Client: The target is a STAS domain-containing protein from Streptosporangiales, possibly just one domain of it: MYDRRPPRSRMTFETDDRARVTLVSHPFGLRITGEIDRGNRHLLAGALTWALLAGSHDIRLDLSGLTFIDVAGMRLIVTAAARLSSDREVILDPISPAVRRVLSLTGWDQAPGLRVCS

The starting binder is a nanobody: QVQLVESGGGLVQAGGSLRLSCAASGRTSSIKVMAWFRQAPGKEREFVAAVFGKRIRLYADSVKGRFTISRDNAKNTVFLQMNSLKPEDTAVYYCAAGDKVGWPDDPDNYPYWGQGTQVTVSS

Modelled complex:
């Protein structure tokens, strides 16, 4: 997506007090901090849905502040990547130790539509 | 083909609360996103909050934790609950609606707008 407007104030999705999901521009995507588990995973799903629909370009996820994520939470990200057209990717950049651990356990760093940057 | 009508504005002291309503009529089945913007004198119109579908909600960081957007799908109505109001919240508040998802703070993504309702917060 080409966006000619100057950067705007941060916009944050409704989540609980354990996680924060921020819509970012330049590059287009989400910043996710805190902890994602069964209690708030549905809120991450909503933010990913908005990001999927709002743009036509790659979706970059800044996961550096994500201190915990369960396998089901990571599956939401992998599923979002699989829903993109073949010319788009979900790019995990940067990742946290929690994310690296789940990717190692699952092998999902090889998933269709997903690119992992360290 | 969509008409939006805001209500609920008024004068309130700092620390107080107001609830804005926006009723949509016409071809409302095409509405995907409803949002609130505001414009203070001498400033550009700025994004406040948006809701996509039933439960996906997004807020400008300046109002997060104080304002809550909600939607009554049965009545095609969106609400903005404004708590802990500050003089800086003084503005005309506009309801907006769009038929597709896009950047929430880009007014060009919202073809439909209400007339606005004045909110004044005194110190």
């Amino acid at each position: 997506m080409y966006d000619r407007r100057p950067p705007r104030s941060r916009m944050t999705f409704e989540t609980d007090d354990r996680a924060r999901v921020t819509l970012v521009s330049h590059p287009f995507g989400l910043r996710i901090t805190g902890e994602i588990d069964r209690g708030n995973r549905h809120l991450l799903a909503g933010a990913l849905t908005w990001a999927l629909l709002a743009g036509s370009h790659d979706i970059r996820l800044d996961l550096s502040g994500l201190t915990f994520i369960d396998v089901a939470g990571m599956r939401l990200i992998v599923t979002a990547a699989a829903r993109l057209s073949s010319d788009r990717e979900v790019i995990l950049d940067p990742i946290s130790p929690a994310v690296r651990r789940v990717l190692s356990l699952t092998g999902w760093d090889q998933a269709p539509g997903l690119r992992v940057c360290s | 083909q969509v008409q939006l009508v805001e209500s609920g504005g008024g004068l309130v002291q700092a620390g107080g609360s107001l609830r804005l309503s926006c009723a949509a009529s016409g071809r409302t089945s095409s509405i995907k996103v409803m949002a609130w913007f505001r414009q203070a004198p001498g400033k550009e119109r700025e994004f406040v909050a948006a809701v996509f579908g039933k439960r996906i909600r997004l807020y400008a960081d300046s109002v997060k934790g104080r304002f809550t957007i909600s939607r009554d799908n049965a009545k095609n109505t969106v609400f903005l609950q404004m708590n802990s109001l500050k003089p800086e919240d003084t503005a005309v508040y506009y309801c907006a609606a769009g038929d597709k998802v896009g950047w929430p703070d880009d007014p060009d993504n919202y073809p439909y707008w209400g007339q606005g309702t004045q909110v004044t917060v005194s110190s």

How does it sit?

Consultant: Every structure and change in binding described here is predicted, not measured. Numbering runs sequentially along each chain, not by an antibody scheme.

The binder's CDR2 lies along a target strand, with Arg57 and Tyr59 making backbone hydrogen bonds to target Glu14 and Thr12. Framework Asp61 extends the pairing to target Arg10, and framework Phe47 rests on target Met11. Nonpolar side chains from CDR2 (Phe52, Ile56, Leu58) and CDR3 (Val101, Trp103, Pro104) cover a patch formed by the target's Met11, Phe13 and Leu23, on strands, and Trp50 and Leu53, on a helix.

Client: The first trial changes binder Tyr59 to Phe. The tyrosine bonds to target Thr12 through its backbone and lies against Glu14. Does the variant outperform the starting design?

Consultant: No, predicted binding is on par, so Tyr59 stays. Phenylalanine loses the Glu14 contact but keeps the backbone bond, which suggests that the hydroxyl adds little.

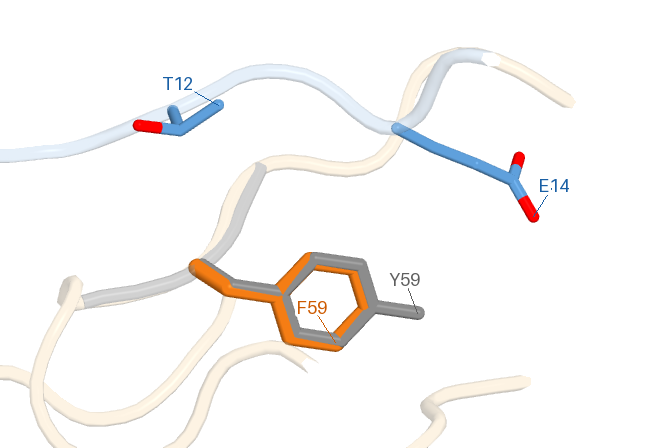
Tyr59 to Phe near target Thr12 and Glu14, with the old side chain gray, the new one orange and target residues blue. Dashes in these pictures mark polar contacts in a single prediction; the discussion ignores those that don't recur across predictions.

Client: Binder Pro104 sits against target Met11, Leu23 and Trp50. Is binding up, down or flat after Pro104 to Ser?

Consultant: Far down in the prediction, so proline stays. Serine only grazes Met11 and Trp50, and binder Gly102 loses its hydrogen bond to Trp50. A small polar residue probably fills this greasy spot poorly and loosens the loop.

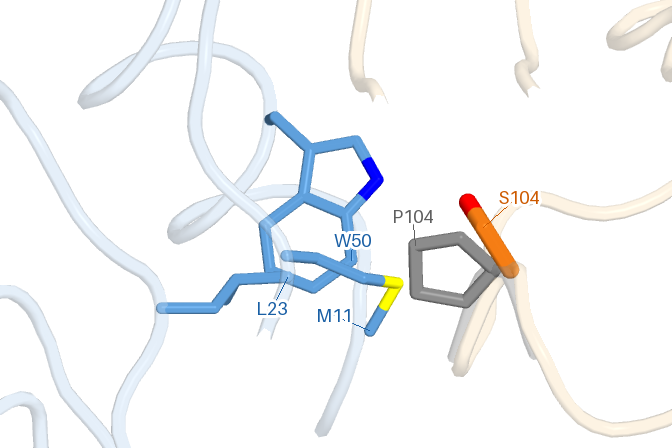
Pro104 to Ser, with target Met11, Leu23 and Trp50.

Client: Binder Leu58 contacts target Met11, Thr12 and Phe13. What does Leu58 to Trp do to binding strength?

Consultant: Predicted strength drops sharply, and the change is discarded. Tryptophan keeps Phe13 and reaches target Leu23 and Trp50, but leaves Met11 and Thr12. Binder Phe52 and Ile56 also lose Trp50, so the large ring seems to crowd its neighbours.

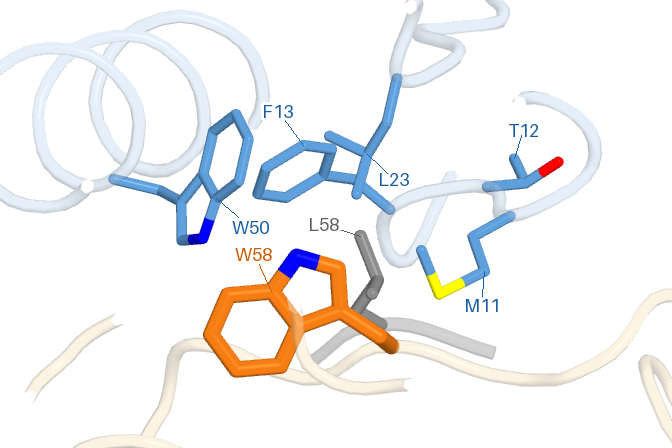
Leu58 to Trp amid target Met11, Thr12, Phe13, Leu23 and Trp50.

Client: Back to binder Tyr59, beside target Thr12 and Glu14. Compared with the running best, does Tyr59 to Ile improve binding?

Consultant: No, modelled binding is about level, and tyrosine remains. Again the Glu14 contact goes while the Thr12 bond survives. The backbone apparently matters more here than the ring.

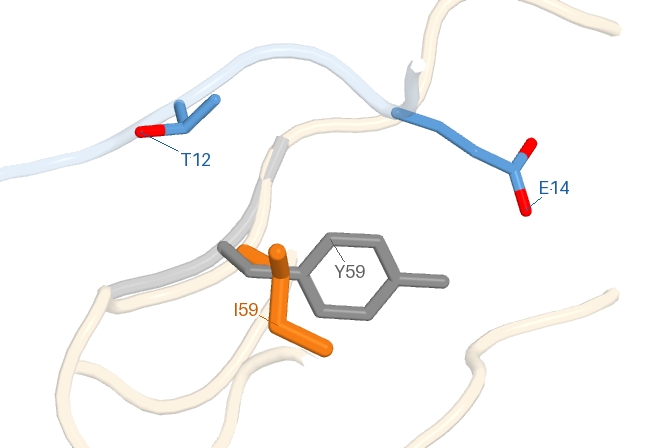
Tyr59 to Ile beside target Thr12 and Glu14.

Client: The backbone of binder Gly102 hydrogen-bonds to target Trp50. Following Gly102 to Val, how does the binder compare?

Consultant: It is expected to bind comparably, so glycine is retained. Valine loses the bond and only brushes Trp50, which suggests that this bond is dispensable.

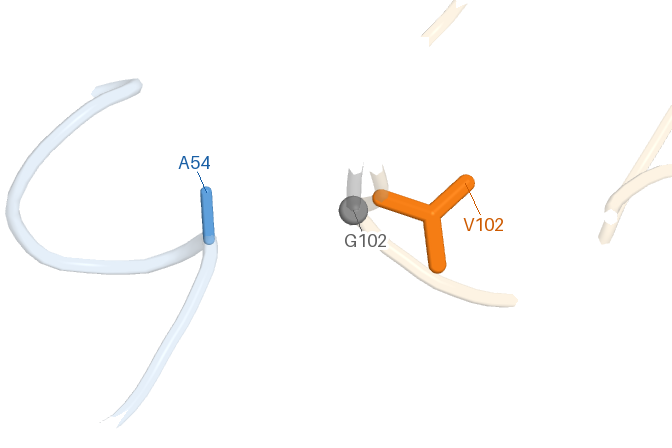
Gly102 to Val near target Ala54.

Client: Binder Phe52 rests on target Trp50 and Leu53. Would a Phe52 to Leu variant outperform the running best?

Consultant: Yes, it is predicted to, and it becomes the running best. Leucine gives up Leu53 but holds Trp50, which now also meets binder Val33 and Ala50. The smaller side chain plausibly lets the target's ring settle closer to the nanobody.

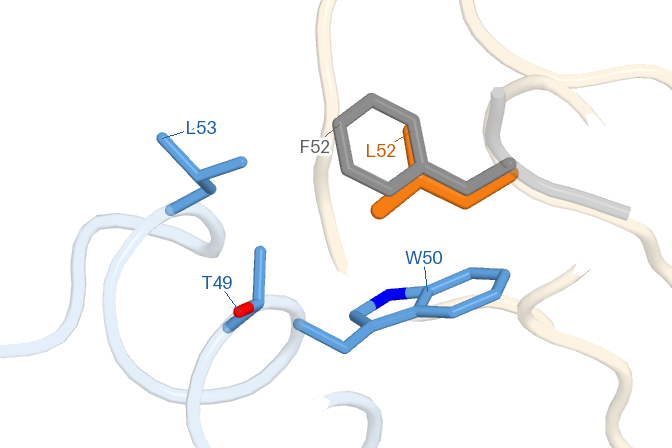
Phe52 to Leu facing target Thr49, Trp50 and Leu53.

Client: The next trial pairs binder Arg55 to Met with Tyr59 to Phe. Arg55 hardly reaches target Glu14, and Tyr59 bonds to the backbone of Thr12. Up, down or flat?

Consultant: Computed binding is flat, and neither change is kept. Methionine is just as marginal, and the backbone bond persists. Binder Asp105 gains a salt bridge to target Arg8, with no evident benefit.

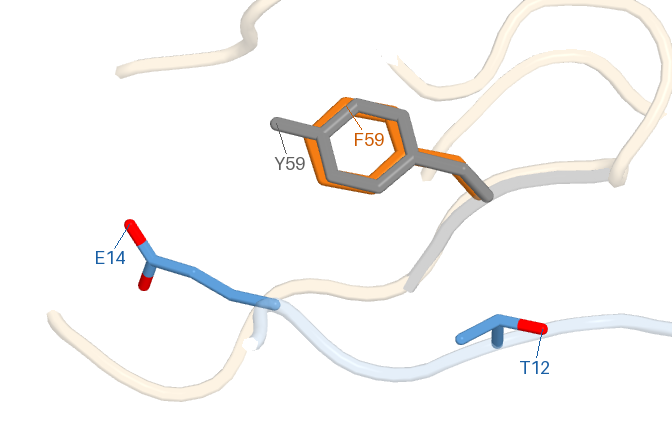
Tyr59 to Phe, one of the paired changes, with target Thr12 and Glu14.

Client: In the running best, binder Leu58 touches target Met11, Phe13 and Leu23. What is the impact of Leu58 to Ile?

Consultant: Predicted binding strength increases, and Ile58 is carried forward. It keeps those partners and adds target Thr12 and Trp50. Isoleucine is the same size as leucine but branches nearer the backbone, a shape that seems to fit better between strand and helix.

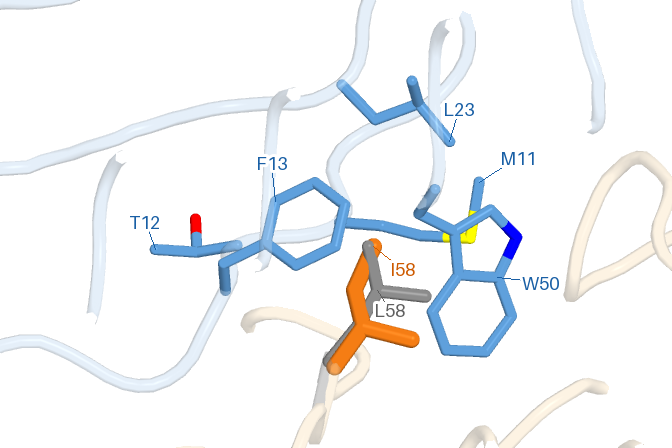
Leu58 to Ile among target Met11, Thr12, Phe13, Leu23 and Trp50.

Client: Binder Ile56 covers target Phe13, Gly46, Thr49 and Trp50, while Val101 touches Trp50 and Leu53. Do Ile56 to Phe and Val101 to Leu together improve binding?

Consultant: No, modelled binding declines steeply, and both are dropped. Phe56 retains only Gly46, and Leu101 only Leu53. Binder Val33 and Ala50 lose target Trp50 too. Extra bulk probably disrupts the fit around that ring, though either change could be responsible.

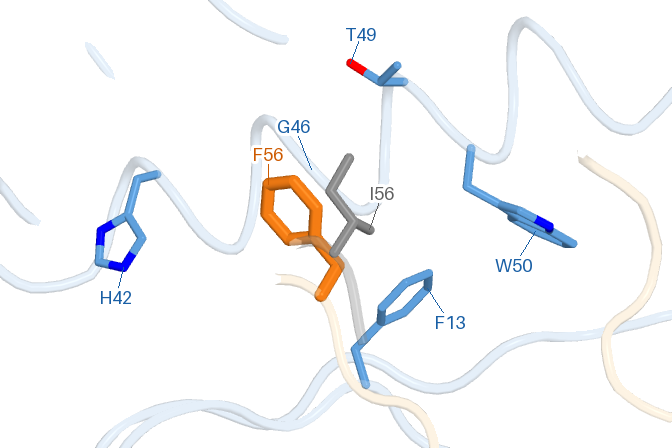
Ile56 to Phe, one of the paired changes, with target Phe13, His42, Gly46, Thr49 and Trp50.

Client: Binder Lys100 has no lasting contact with the target. Following Lys100 to Arg, how does the binder compare?

Consultant: It is predicted to bind similarly, so lysine stays. Arginine keeps the charge and likewise finds no steady partner.

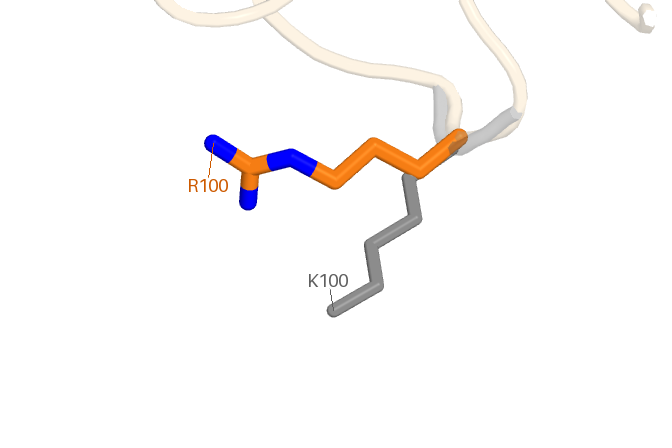
Lys100 to Arg, with no target residue near enough to draw.

Client: Binder Pro104 still meets target Met11, Leu23 and Trp50. Does Pro104 to Ala outperform the running best?

Consultant: No, it underperforms in the prediction and is set aside. Alanine holds only Trp50, and a new salt bridge from binder Asp106 to target Arg5 does not compensate. Since alanine is nonpolar, serine's polarity is probably not the whole explanation for its loss: both lack proline's filling, stiffening ring.

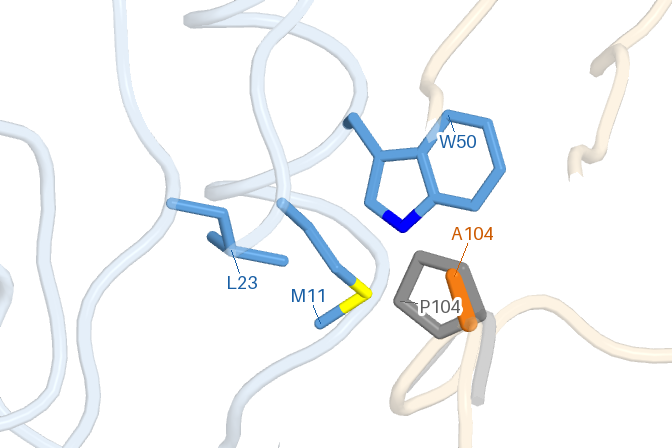
Pro104 to Ala, with target Met11, Leu23 and Trp50.

Client: Binder Arg57 meets target Glu14 through a backbone bond, packing and a salt bridge. Up, down or flat after Arg57 to Leu?

Consultant: Flat, as modelled, so arginine stays. The salt bridge disappears while the backbone bond and packing remain, implying that the charge pair contributes little.

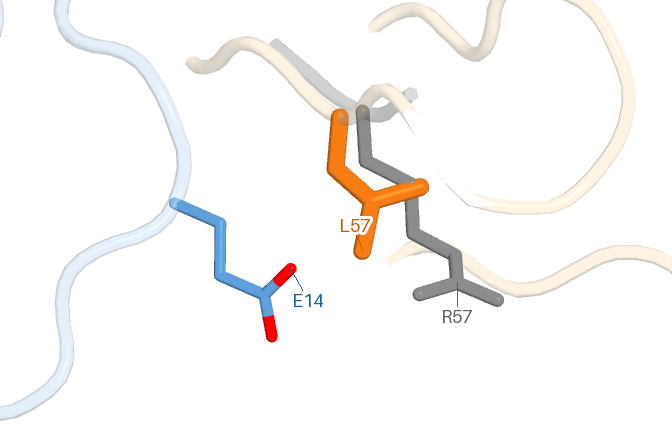
Arg57 to Leu beside target Glu14.

Client: Now take binder Lys54 to Gly with Arg57 to Lys. Lys54 has no steady target partner, and Arg57 has those same Glu14 contacts. What is the effect on binding strength?

Consultant: Predicted strength is essentially unaffected, and neither is adopted. Gly54 stays out of contact. Lys57 keeps the backbone bond and packing without the salt bridge, while binder Tyr59 gains a hydrogen bond to target Glu14.

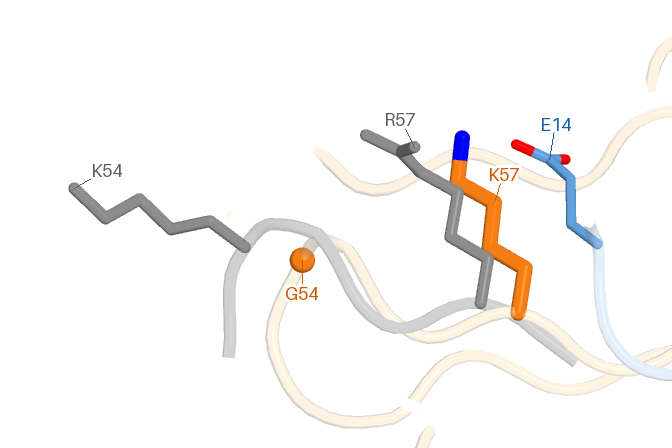
Arg57 to Lys and Lys54 to Gly, with target Glu14.

Client: Another trial combines binder Arg57 to Lys with Trp103 to Thr. Arg57 pairs with target Glu14, and Trp103 spreads over target Met11, Leu23, Val24, Ser25 and Phe28. Is binding improved?

Consultant: Yes, predicted binding improves, and both changes enter the running best. Lys57 behaves as before, and binder Tyr59 again bonds to Glu14. Thr103 only skims target Met11, Phe28 and Ala54, so the contacts do not explain the gain. Lys57 brought no gain alongside Gly54, which hints at Thr103, but no trial tests that change alone.

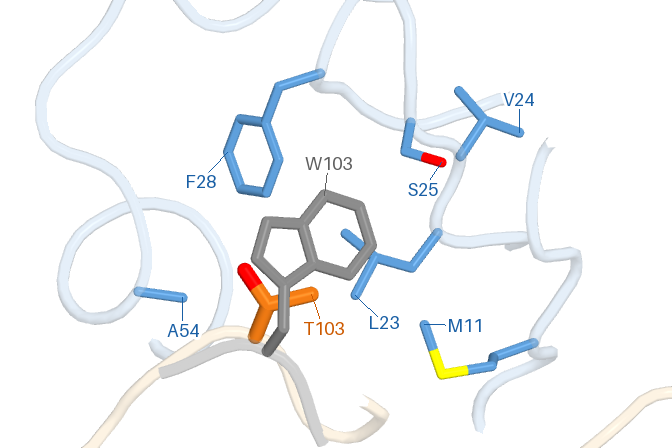
Trp103 to Thr, one of the paired changes, with target Met11, Leu23, Val24, Ser25, Phe28 and Ala54.

Client: Binder Ile58 and Pro104 share target Met11, Leu23 and Trp50, and Ile58 also touches Thr12 and Phe13. Following Ile58 to Val and Pro104 to Phe, how does the binder compare?

Consultant: It is expected to bind worse, so neither is kept. Val58 loses Thr12 and Trp50, and Phe104 trades Met11 for Phe13. Binder Val33, Ala50 and Ile56 all lose target Trp50. A bigger residue apparently cannot offset a smaller neighbour here, though their effects cannot be separated.

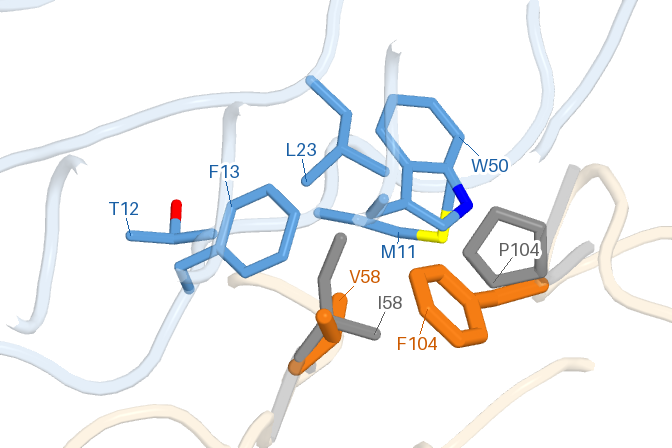
Ile58 to Val and Pro104 to Phe, with target Met11, Thr12, Phe13, Leu23 and Trp50.

Client: Binder Ile58 spans the patch from target Met11 to Trp50. Does Ile58 to Thr alone outperform the running best?

Consultant: No, it is predicted to underperform, and isoleucine stays. Threonine keeps only target Phe13 and Trp50. It branches like isoleucine but is shorter and polar, so branching alone seems insufficient.

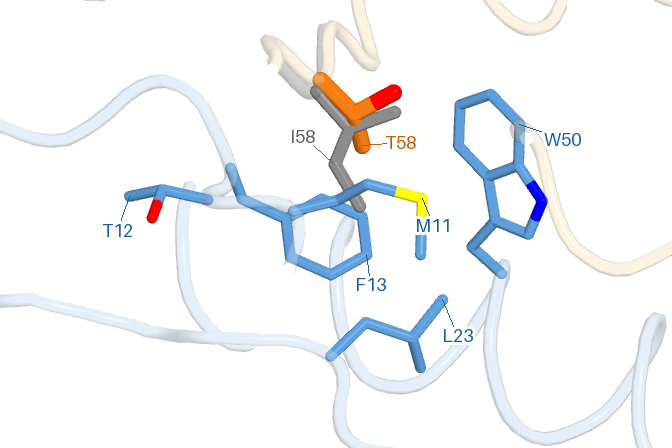
Ile58 to Thr among target Met11, Thr12, Phe13, Leu23 and Trp50.

Client: Binder Asp105 leans on target Met11. Up, down or flat after Asp105 to Glu?

Consultant: Flat in the prediction, so aspartate remains. Glutamate keeps both the charge and the Met11 contact, and its extra length finds no new partner.

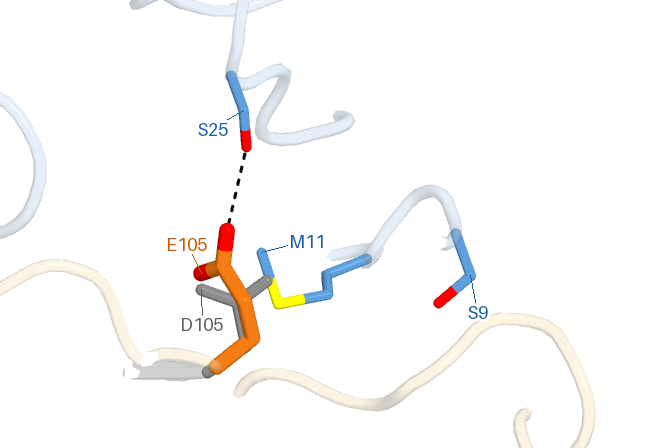
Asp105 to Glu near target Ser9, Met11 and Ser25.

Client: Binder Tyr59 hydrogen-bonds to target Thr12 and Glu14, and Val101 touches target Trp50 and Leu53. What is the impact of Tyr59 to Gln with Val101 to Met?

Consultant: Predicted binding strength falls a long way, and both are rejected. Gln59 keeps the backbone pairing and swaps the Glu14 bond for another to Thr12. Met101 holds Leu53 but loses Trp50, as Leu101 did. Position 59 tolerated other residues, so suspicion falls on lengthening Val101, though that change is never isolated.

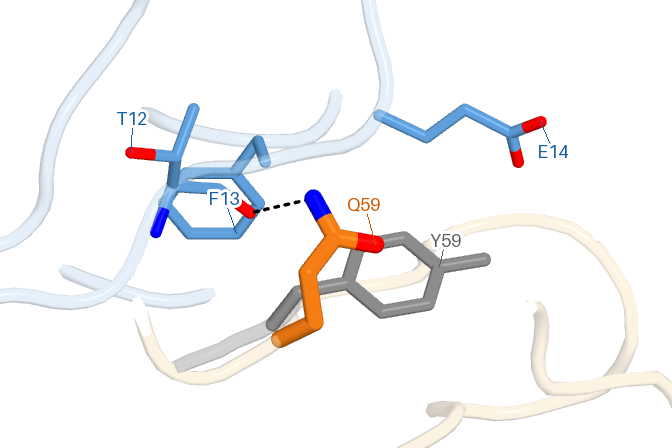
Tyr59 to Gln, one of the paired changes, with target Thr12, Phe13 and Glu14.

Client: Which design is best overall?

Consultant: The one carrying Phe52 to Leu, Arg57 to Lys, Leu58 to Ile and Trp103 to Thr. It is predicted to bind far better than the start, with a confidently modelled interface. Its sequence is: QVQLVESGGGLVQAGGSLRLSCAASGRTSSIKVMAWFRQAPGKEREFVAAVLGKRIKIYADSVKGRFTISRDNAKNTVFLQMNSLKPEDTAVYYCAAGDKVGTPDDPDNYPYWGQGTQVTVSS

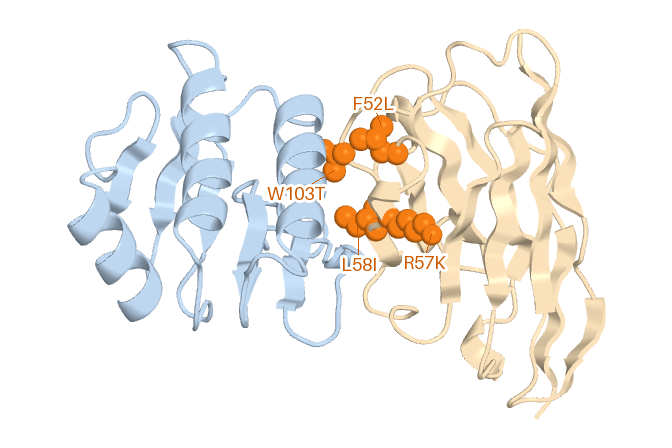
The whole final complex, with the target pale blue, the binder pale orange and side chains that differ from the start as orange spheres.

Client: What does this target want from a binder?

Consultant: The predictions favor closely fitted, medium-sized nonpolar side chains around target Trp50 and the adjoining Met11, Phe13 and Leu23. On the binder, that means leucine at 52, isoleucine at 58 and proline at 104, with Val33 and Ala50 close against the target's tryptophan. Ile56 and Val101 look worth keeping, although the evidence comes from paired changes.

They also favor preserving the backbone pairing of binder positions 57, 59 and 61 with target Glu14, Thr12 and Arg10. The side chains at 57 and 59 have some latitude, and the Glu14 salt bridge appears optional. Position 103 does not seem to need a large aromatic.

The things to avoid are tryptophan or threonine at 58, serine or alanine at 104, and probably extra bulk at 56 and 101. Fit around target Trp50 appears to matter more than added size or peripheral salt bridges.